# Shaping a minibinder for a sunflower kinase

The target is a non-specific serine/threonine protein kinase from Helianthus annuus, possibly just one domain of it: MEECDDLKIPLEDVILATNNFALNKRVGWGGFGTVYIGELSRPEGLITVACKRLDPKFGQGDVEFQNEIRILSKYKHENLVTLLHFCIEGDERILVYEYAARGSLDCYLSYPSLTWTQRLKICVGVAHALNYLHDPKDAQHRIIHPDIKSSNILLDEEWNAKVSDFGLSRDSGADLS

The starting design is a minibinder of 67 residues: MRERFLRRFARRLREREGEGTDESIVRAFERRLGSASDEAFAFVIRFLAELGPPDPELERILRRAAR

Co-folded model of the target and the binder:
């Protein structure tokens, strides 16, 4: 039995990484809560992380939190976000991801700021990720991401797409009738 | 047809970009979208249609594929 607890870290580590959730560390927010940039200390050095701190008042359920952990612990791919750690302590529910420096794709839709090379690279990455998740090699655990949209596509320094936000995703091992 | 879309889209893009065309990414686009799930394909068509000032021919190709 594989345990997701290998990714669990204490709240103190997240507090240290984000300078106690400092206002100047905020990089995103919404109905779910707030995302903070942070520096996490590891044996190989500092790594920049995104800490998604869920707001318990907005109905983010433990089910969505745990589903995110389950899926991203099991499915690793260059075009999926990388979940490094999670924190469950008291009322805190925090997901710790490798940082995607260019943010979400929806920031680039209002203006023609992307070259066609960048647009195609993003499209290739998204298709690659979804083909991986639908791969029949693991037919019992085909993943259906119910909310593929620009706000759920993150971009790294090299314009590689990282599909995110698997809280509502489902394993499609069930009957399709 | 997906194959017809990919052929027409790639051809028009090469015409538009000329020597600036990144052939490796265009070929990767054709290959990955050719084998993509229907959901992934539909997303890509919508995404490309939402981006940037349209080339009228590319826009028409994308709108046709979106049906």
């Amino acid at each position: 039995m594989e345990e997701c607890d290998d990714l669990k870290i204490p709240l103190e580590d997240v507090i240290l990484a984000t300078n106690n959730f400092a206002l100047n560390k905020r990089v995103g927010w919404g109905g779910f809560g707030t995302v903070y940039i942070g520096e996490l200390s590891r044996p190989e050095g500092l790594i920049t992380v995104a800490c998604k701190r869920l707001d318990p008042k907005f109905g983010q359920g433990d089910v969505e939190f745990q589903n995110e952990i389950r899926i991203l612990s099991k499915y690793k791919h260059e075009n999926l976000v990388t979940l490094l750690h999670f924190c469950i302590e008291g009322d805190e529910r925090i997901l710790v991801y490798e940082y995607a420096a260019r943010g979400s794709l929806d920031c680039y839709l209002s203006y023609p700021s992307l070259t066609w090379t960048q647009r195609l690279k993003i499209c290739v990455g998204v298709a690659h990720a979804l083909n991986y998740l639908h791969d029949p090699k693991d037919a019992q655990h085909r993943i259906i991401h119910p909310d593929i949209k620009s706000s759920n596509i993150l971009l790294d320094e090299e314009w590689n797409a990282k599909v995110s936000d698997f809280g509502l995703s489902r394993d499609s091992g069930a009957d399709l009738s | 047809m997906r194959e017809r879309f990919l052929r027409r889209f790639a051809r028009r893009l090469r015409e538009r970009e000329g020597e600036g065309t990144d052939e490796s990414i265009v070929r990767a686009f054709e290959r990955r979208l050719g084998s993509a799930s229907d959901e992934a394909f539909a997303f890509v068509i919508r995404f490309l249609a939402e981006l940037g000032p349209p080339d009228p021919e590319l826009e028409r190709i994308l709108r046709r594929a979106a049906r």

The site is mostly helical. Binder helices 1 and 4 meet the target's W116, while helix 2 lies along L120, V124 and H128. Helix 3 runs from L130 past C123 to L105, L109 and R119, also reaching a loop at I148 and K149. Throughout, residues numbered above 100 belong to the target and the rest to the binder.

Every structure here is modelled, so each effect on binding is a prediction, not a measurement. Each round makes substitutions in the incumbent, the best design so far, and is compared with it.

## Helix 3 and its neighbours

Round 1. What happens with M1D at the N-terminus, F47L in helix 3 and P53A in the following loop?

Prediction: affinity is higher, and this design becomes the incumbent. F47 packs against the target's L105, L109, I122 and C123, whereas the smaller leucine keeps only L105. Its neighbours take up new contacts, F43 with I153, V44 with A127 and L51 with L105, though hydrogen bonds to N131 and I148 disappear and L51 leaves L114. A53 rests on W116, where proline only grazed R119, and position 1 stays out of contact. Helix 3 may settle better, but no single substitution can take the credit.

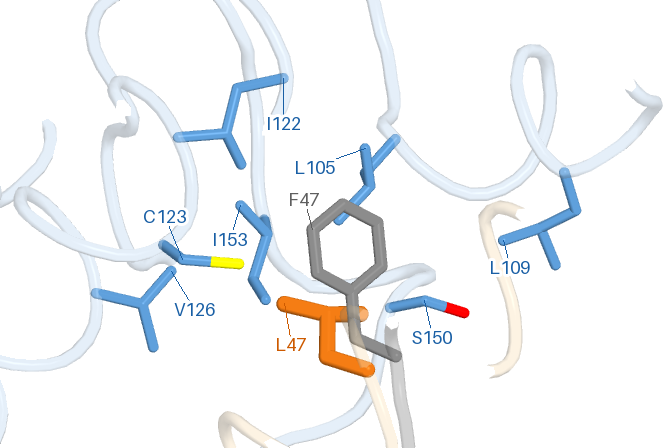
F47L beside the target's L105, L109, I122 and C123, with the old side chain gray, the new one orange and target residues blue. Throughout, dashed lines are the polar contacts of just the one model drawn; a bond that most other predictions lack is treated as absent in the text.

Round 2. How does the design fare with R32K in helix 2 and L47N in helix 3?

Prediction: it scores far below the incumbent. Lysine preserves arginine's hydrogen bond to H128 and adds contacts with V124 and N131. Asparagine, however, only brushes L105 and S150, and the binder's I25 loses K121. The likelier cost is a polar amide in a hydrophobic spot, where it gives up water for little return.

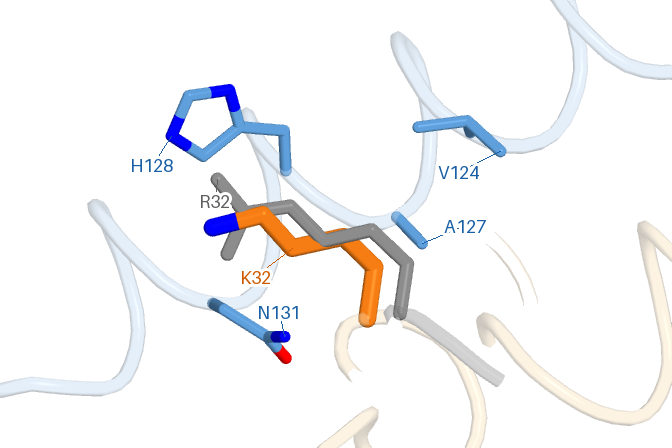
R32K with the target's V124, A127, H128 and N131.

Round 3. What follows from D22L in helix 2 and G52D just after helix 3?

Prediction: affinity is about unchanged, so the incumbent stays. L22 packs on T117, which aspartate hardly reached. D52 retains the backbone hydrogen bond to R119 and adds one to the backbone of L109. Meanwhile L51 loses its bond to R119, A53 leaves W116 and A28 leaves V124, so gains and losses may cancel.

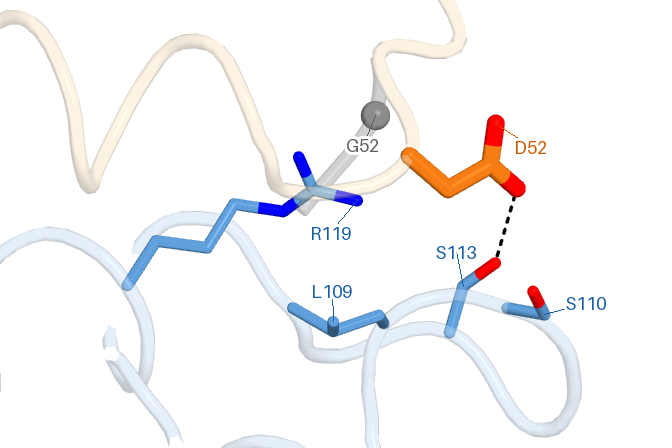
G52D with the target's L109, S110, S113 and R119.

## Around W116 and R119

Round 4. Where do L13Y and R16S in helix 1, with V26I in helix 2, take the design?

Prediction: affinity is much lower. Tyrosine packs on W116 as leucine did, while positions 16 and 26 lose their faint contacts with W116 and L120. The binder shifts, taking I25 off L120 and K121, and A28 off V124. The bulkier ring at 13 may force this movement, though the other substitutions could contribute.

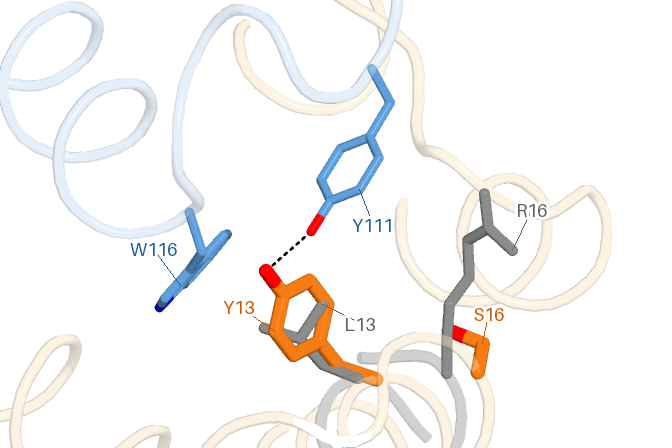
L13Y and R16S near the target's Y111 and W116, with the old binder laid onto the new pose.

Round 5. What about L13I, R32V and L51E, one in each of the first three helices?

Prediction: the design scores level with the incumbent and does not replace it. I13 stays on W116. V32 gives up the hydrogen bond to H128 but packs on that residue and A127. E51 trades contact with L105 for L109 and forms a salt bridge with R119. Pairing opposite charges looks attractive, yet it may only repay the cost of drawing glutamate out of water.

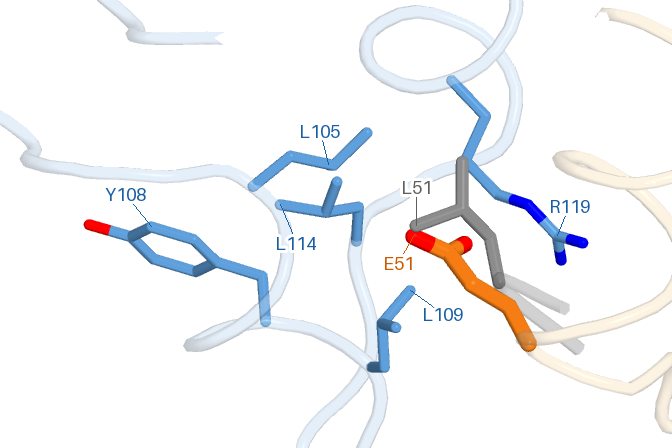
L51E with the target's L105, Y108, L109, L114 and R119.

Round 6. How do F9L in helix 1, L48Y in helix 3 and G52A in the loop work together?

Prediction: affinity is far lower. The binder adopts a different pose, in which L9 has no hold on W116 and A52 has no bond to R119. Position 48 moves from C123 to V124 and A127. A tyrosine may not fit the space that leucine occupies, and losing the ring at 9 may loosen the binder further.

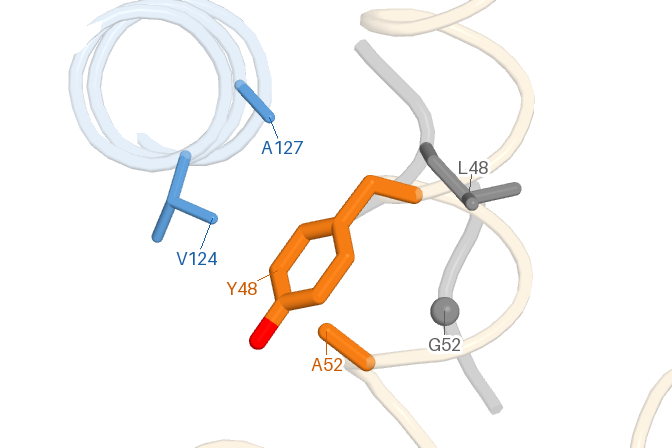
L48Y and G52A with the target's V124 and A127, the old binder laid onto the new pose.

## The rim near L109

Round 7. What is the effect of E50D in helix 3 and L58M in helix 4?

Prediction: affinity holds about steady, and the incumbent remains. Glutamate only skims L109, while D50 makes a backbone hydrogen bond with S110. Methionine covers W116 as leucine did, and L51 loses L105. Both substitutions preserve the character of the side chain, which plausibly explains the tie.

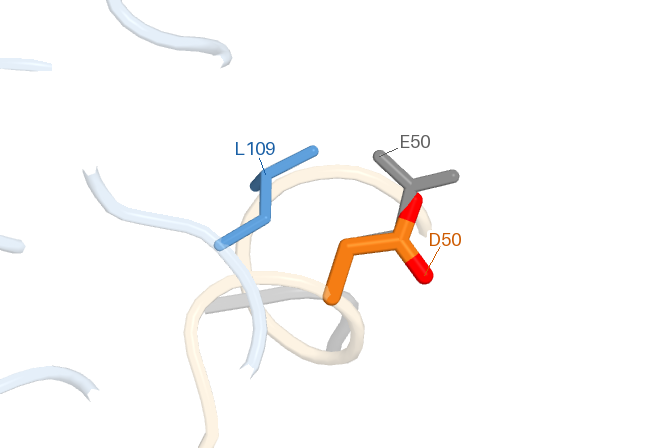
E50D beside the target's L109.

Round 8. What do V26F and E50F, phenylalanines in helices 2 and 3, bring?

Prediction: this design scores below the incumbent. Both rings turn marginal contacts into packing, F26 on L120 and F50 on L109, although the binder's F43 loses K149. These contacts do not readily explain the drop, a reminder that extra hydrophobic contact need not raise predicted affinity.

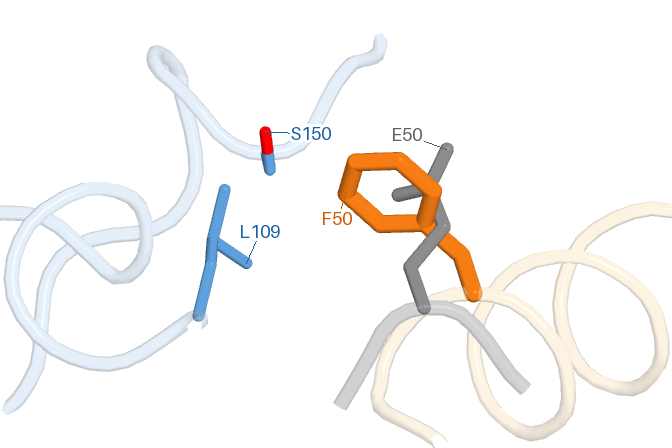
E50F with the target's L109 and S150.

## The binder's aromatic residues

Round 9. How does the interface respond to F29V in helix 2 and E39T in helix 3?

Prediction: affinity is lower. F29 spans L120, C123 and V124, but valine reaches only V124. T39 loses a slight contact with H134. New hydrogen bonds to N131 appear, yet they seem unable to make up for the hydrophobic surface that the ring covered.

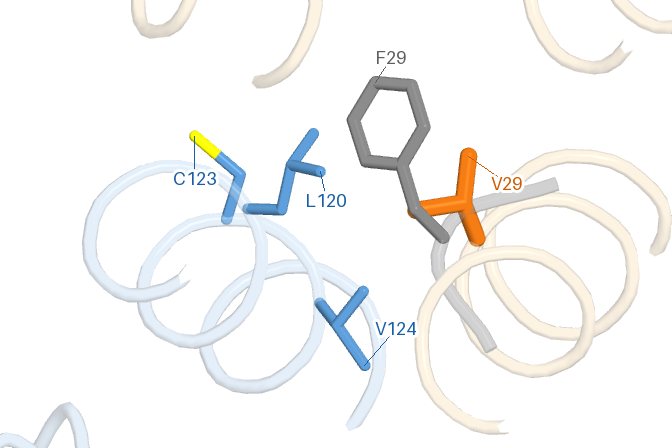
F29V with the target's L120, C123 and V124.

Round 10. What comes of F9R, E39P and L62Q, in helices 1, 3 and 4?

Prediction: the design scores far below the incumbent. No reliable binding arrangement emerges, so new contacts cannot be read. In the incumbent, F9 packs on W116, with L62 just reaching it and E39 grazing H134. Polar replacements could weaken the hydrophobic cover over W116, and proline could disturb helix 3.

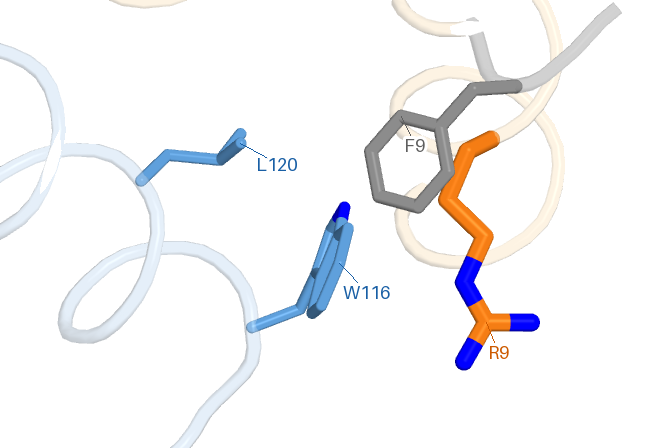
F9R with the target's W116 and L120.

Round 11. And if helix 1 takes F9A while helix 3 takes F43M?

Prediction: affinity comes out lower. Alanine cannot reach W116. F43 fills a pocket lined by V126, L130, I148, K149 and I153, of which methionine retains only L130 and I148. G52 also loses its bond to R119. Either ring could matter, and a flexible methionine looks like an incomplete substitute in that pocket.

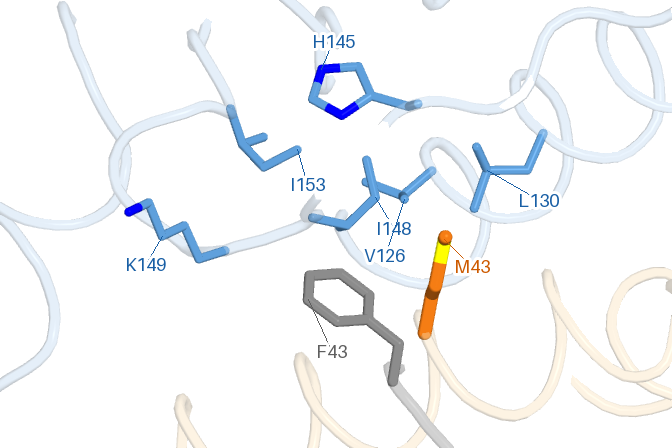
F43M among the target's V126, L130, H145, I148, K149 and I153.

## Along the target helix from W116 to H134

Round 12. How do R32T in helix 2, A40R in helix 3 and G52W in the loop fare?

Prediction: affinity is much lower. T32 still hydrogen-bonds to H128. R40 extends beyond alanine's contact with L130 to N131 and H134, and W52 packs on W116 and R119 in place of glycine's backbone bond. Yet F43 loses V126 and K149, and A28 loses V124. The large newcomers may prop the binder away from its seat.

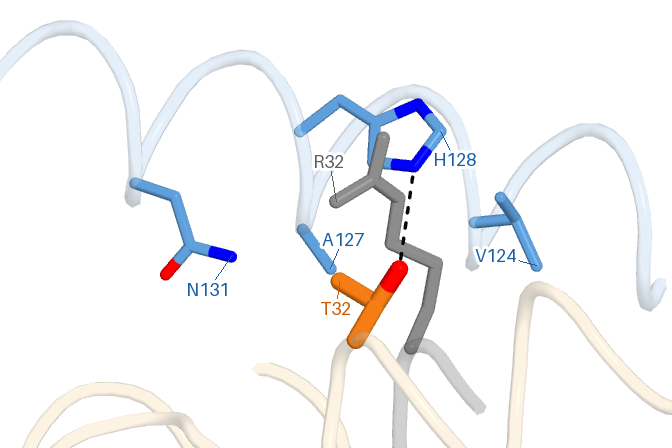
R32T with the target's V124, A127, H128 and N131.

Round 13. What results from A40G, F43R and L48I, all in helix 3?

Prediction: the design lands far below the incumbent. It binds in another pose, with G40 off L130 and R43 making no steady contact. I48 keeps C123 and adds V124 and A127. A charged arginine probably suits the largely hydrophobic pocket poorly, and glycine may also destabilize the helix.

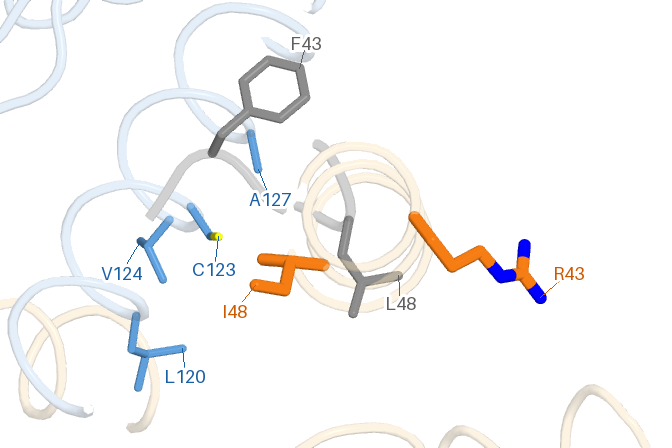
L48I and F43R with the target's L120, C123, V124 and A127, the old binder laid onto the new pose.

Round 14. What happens with L13Y in helix 1, V44M in helix 3 and A53D in the loop?

Prediction: affinity is far lower. Y13 keeps W116, adds L120 and hydrogen-bonds to T117. M44 meets C123, V126 and A127 just as valine did, and D53 stays on W116 while forming a salt bridge with R119. The contacts leave the loss unexplained. Crowding is possible, and tyrosine at 13 also accompanies the steep drop in round 4.

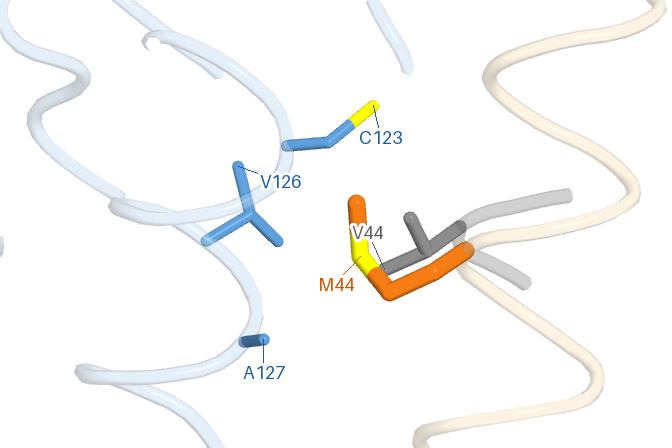
V44M with the target's C123, V126 and A127.

## The edges of the interface

Round 15. What do V26Y in helix 2, E50W in helix 3 and P54Y in the loop do?

Prediction: the design scores far below the incumbent. The pose changes, and none of the new rings finds a steady partner. Gone are proline's packing on Y111 and W116, and the light touches of V26 on L120 and E50 on L109. The rings may be too bulky here, or the loop may need proline's rigidity.

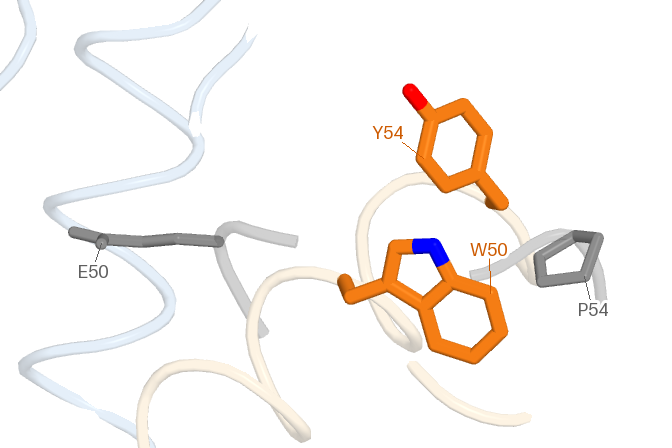
P54Y and E50W, with the old binder laid onto the new pose and no target residue close enough to draw.

Round 16. What is the outcome of L13S in helix 1 and R32A in helix 2?

Prediction: affinity is higher, making this the new incumbent. Serine only skims W116, where leucine packed. Alanine gives up arginine's packing and hydrogen bond with H128, and its backbone bonds to N131. Elsewhere, L48 gains R119 and L120, and L47 gains C123, though that last contact also appears in lower-scoring designs. Smaller side chains may let helix 3 sit closer, but neither substitution is tested alone.

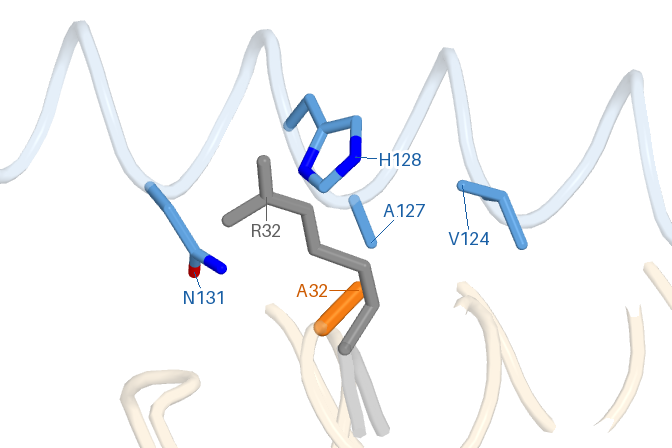
R32A with the target's V124, A127, H128 and N131.

## What this target wants

The best design overall carries M1D, L13S, R32A, F47L and P53A, with a confidently modelled interface and a predicted affinity far higher than the start's: DRERFLRRFARRSREREGEGTDESIVRAFERALGSASDEAFAFVIRLLAELGAPDPELERILRRAAR

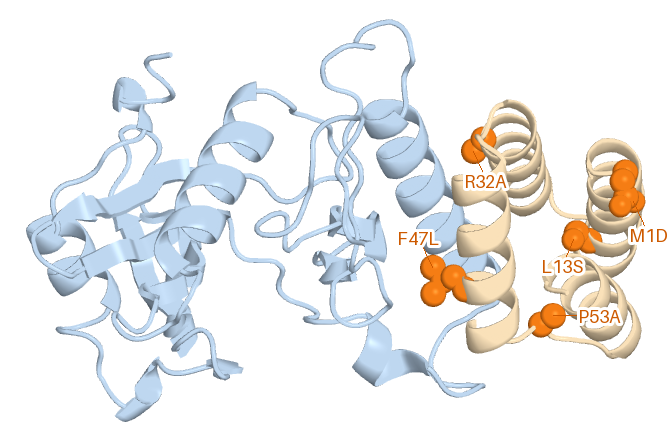
The whole final complex, target pale blue and binder pale orange, with side chains that differ from the start as orange spheres.

Because substitutions come in groups, lessons about single positions are inferences. The predictions favor a hydrophobic core with phenylalanines at binder positions 9, 29 and 43: F9 against the target's W116 and L120, F29 across L120 and V124, and F43 in the pocket by V126, I148 and I153. Every design replacing one of these scores lower.

Around them, the models favor moderate aliphatic side chains: I25 on L120, V44 on C123 and A127, and leucines at 47, 48 and 51 covering L105, L109, R119 and C123. Small residues suit 13, 32 and 40, although isoleucine at 13 and valine at 32 appear tolerated. The loop of G52, A53 and P54 fits against R119 and W116, with L58 also on W116.

The predictions argue against polar side chains at 43 and 47, and against new aromatic bulk at 13, 26, 48, 50, 52 and 54. Designs adding a salt bridge to R119 show no predicted gain, so close hydrophobic fit appears to matter more here than extra polar contacts.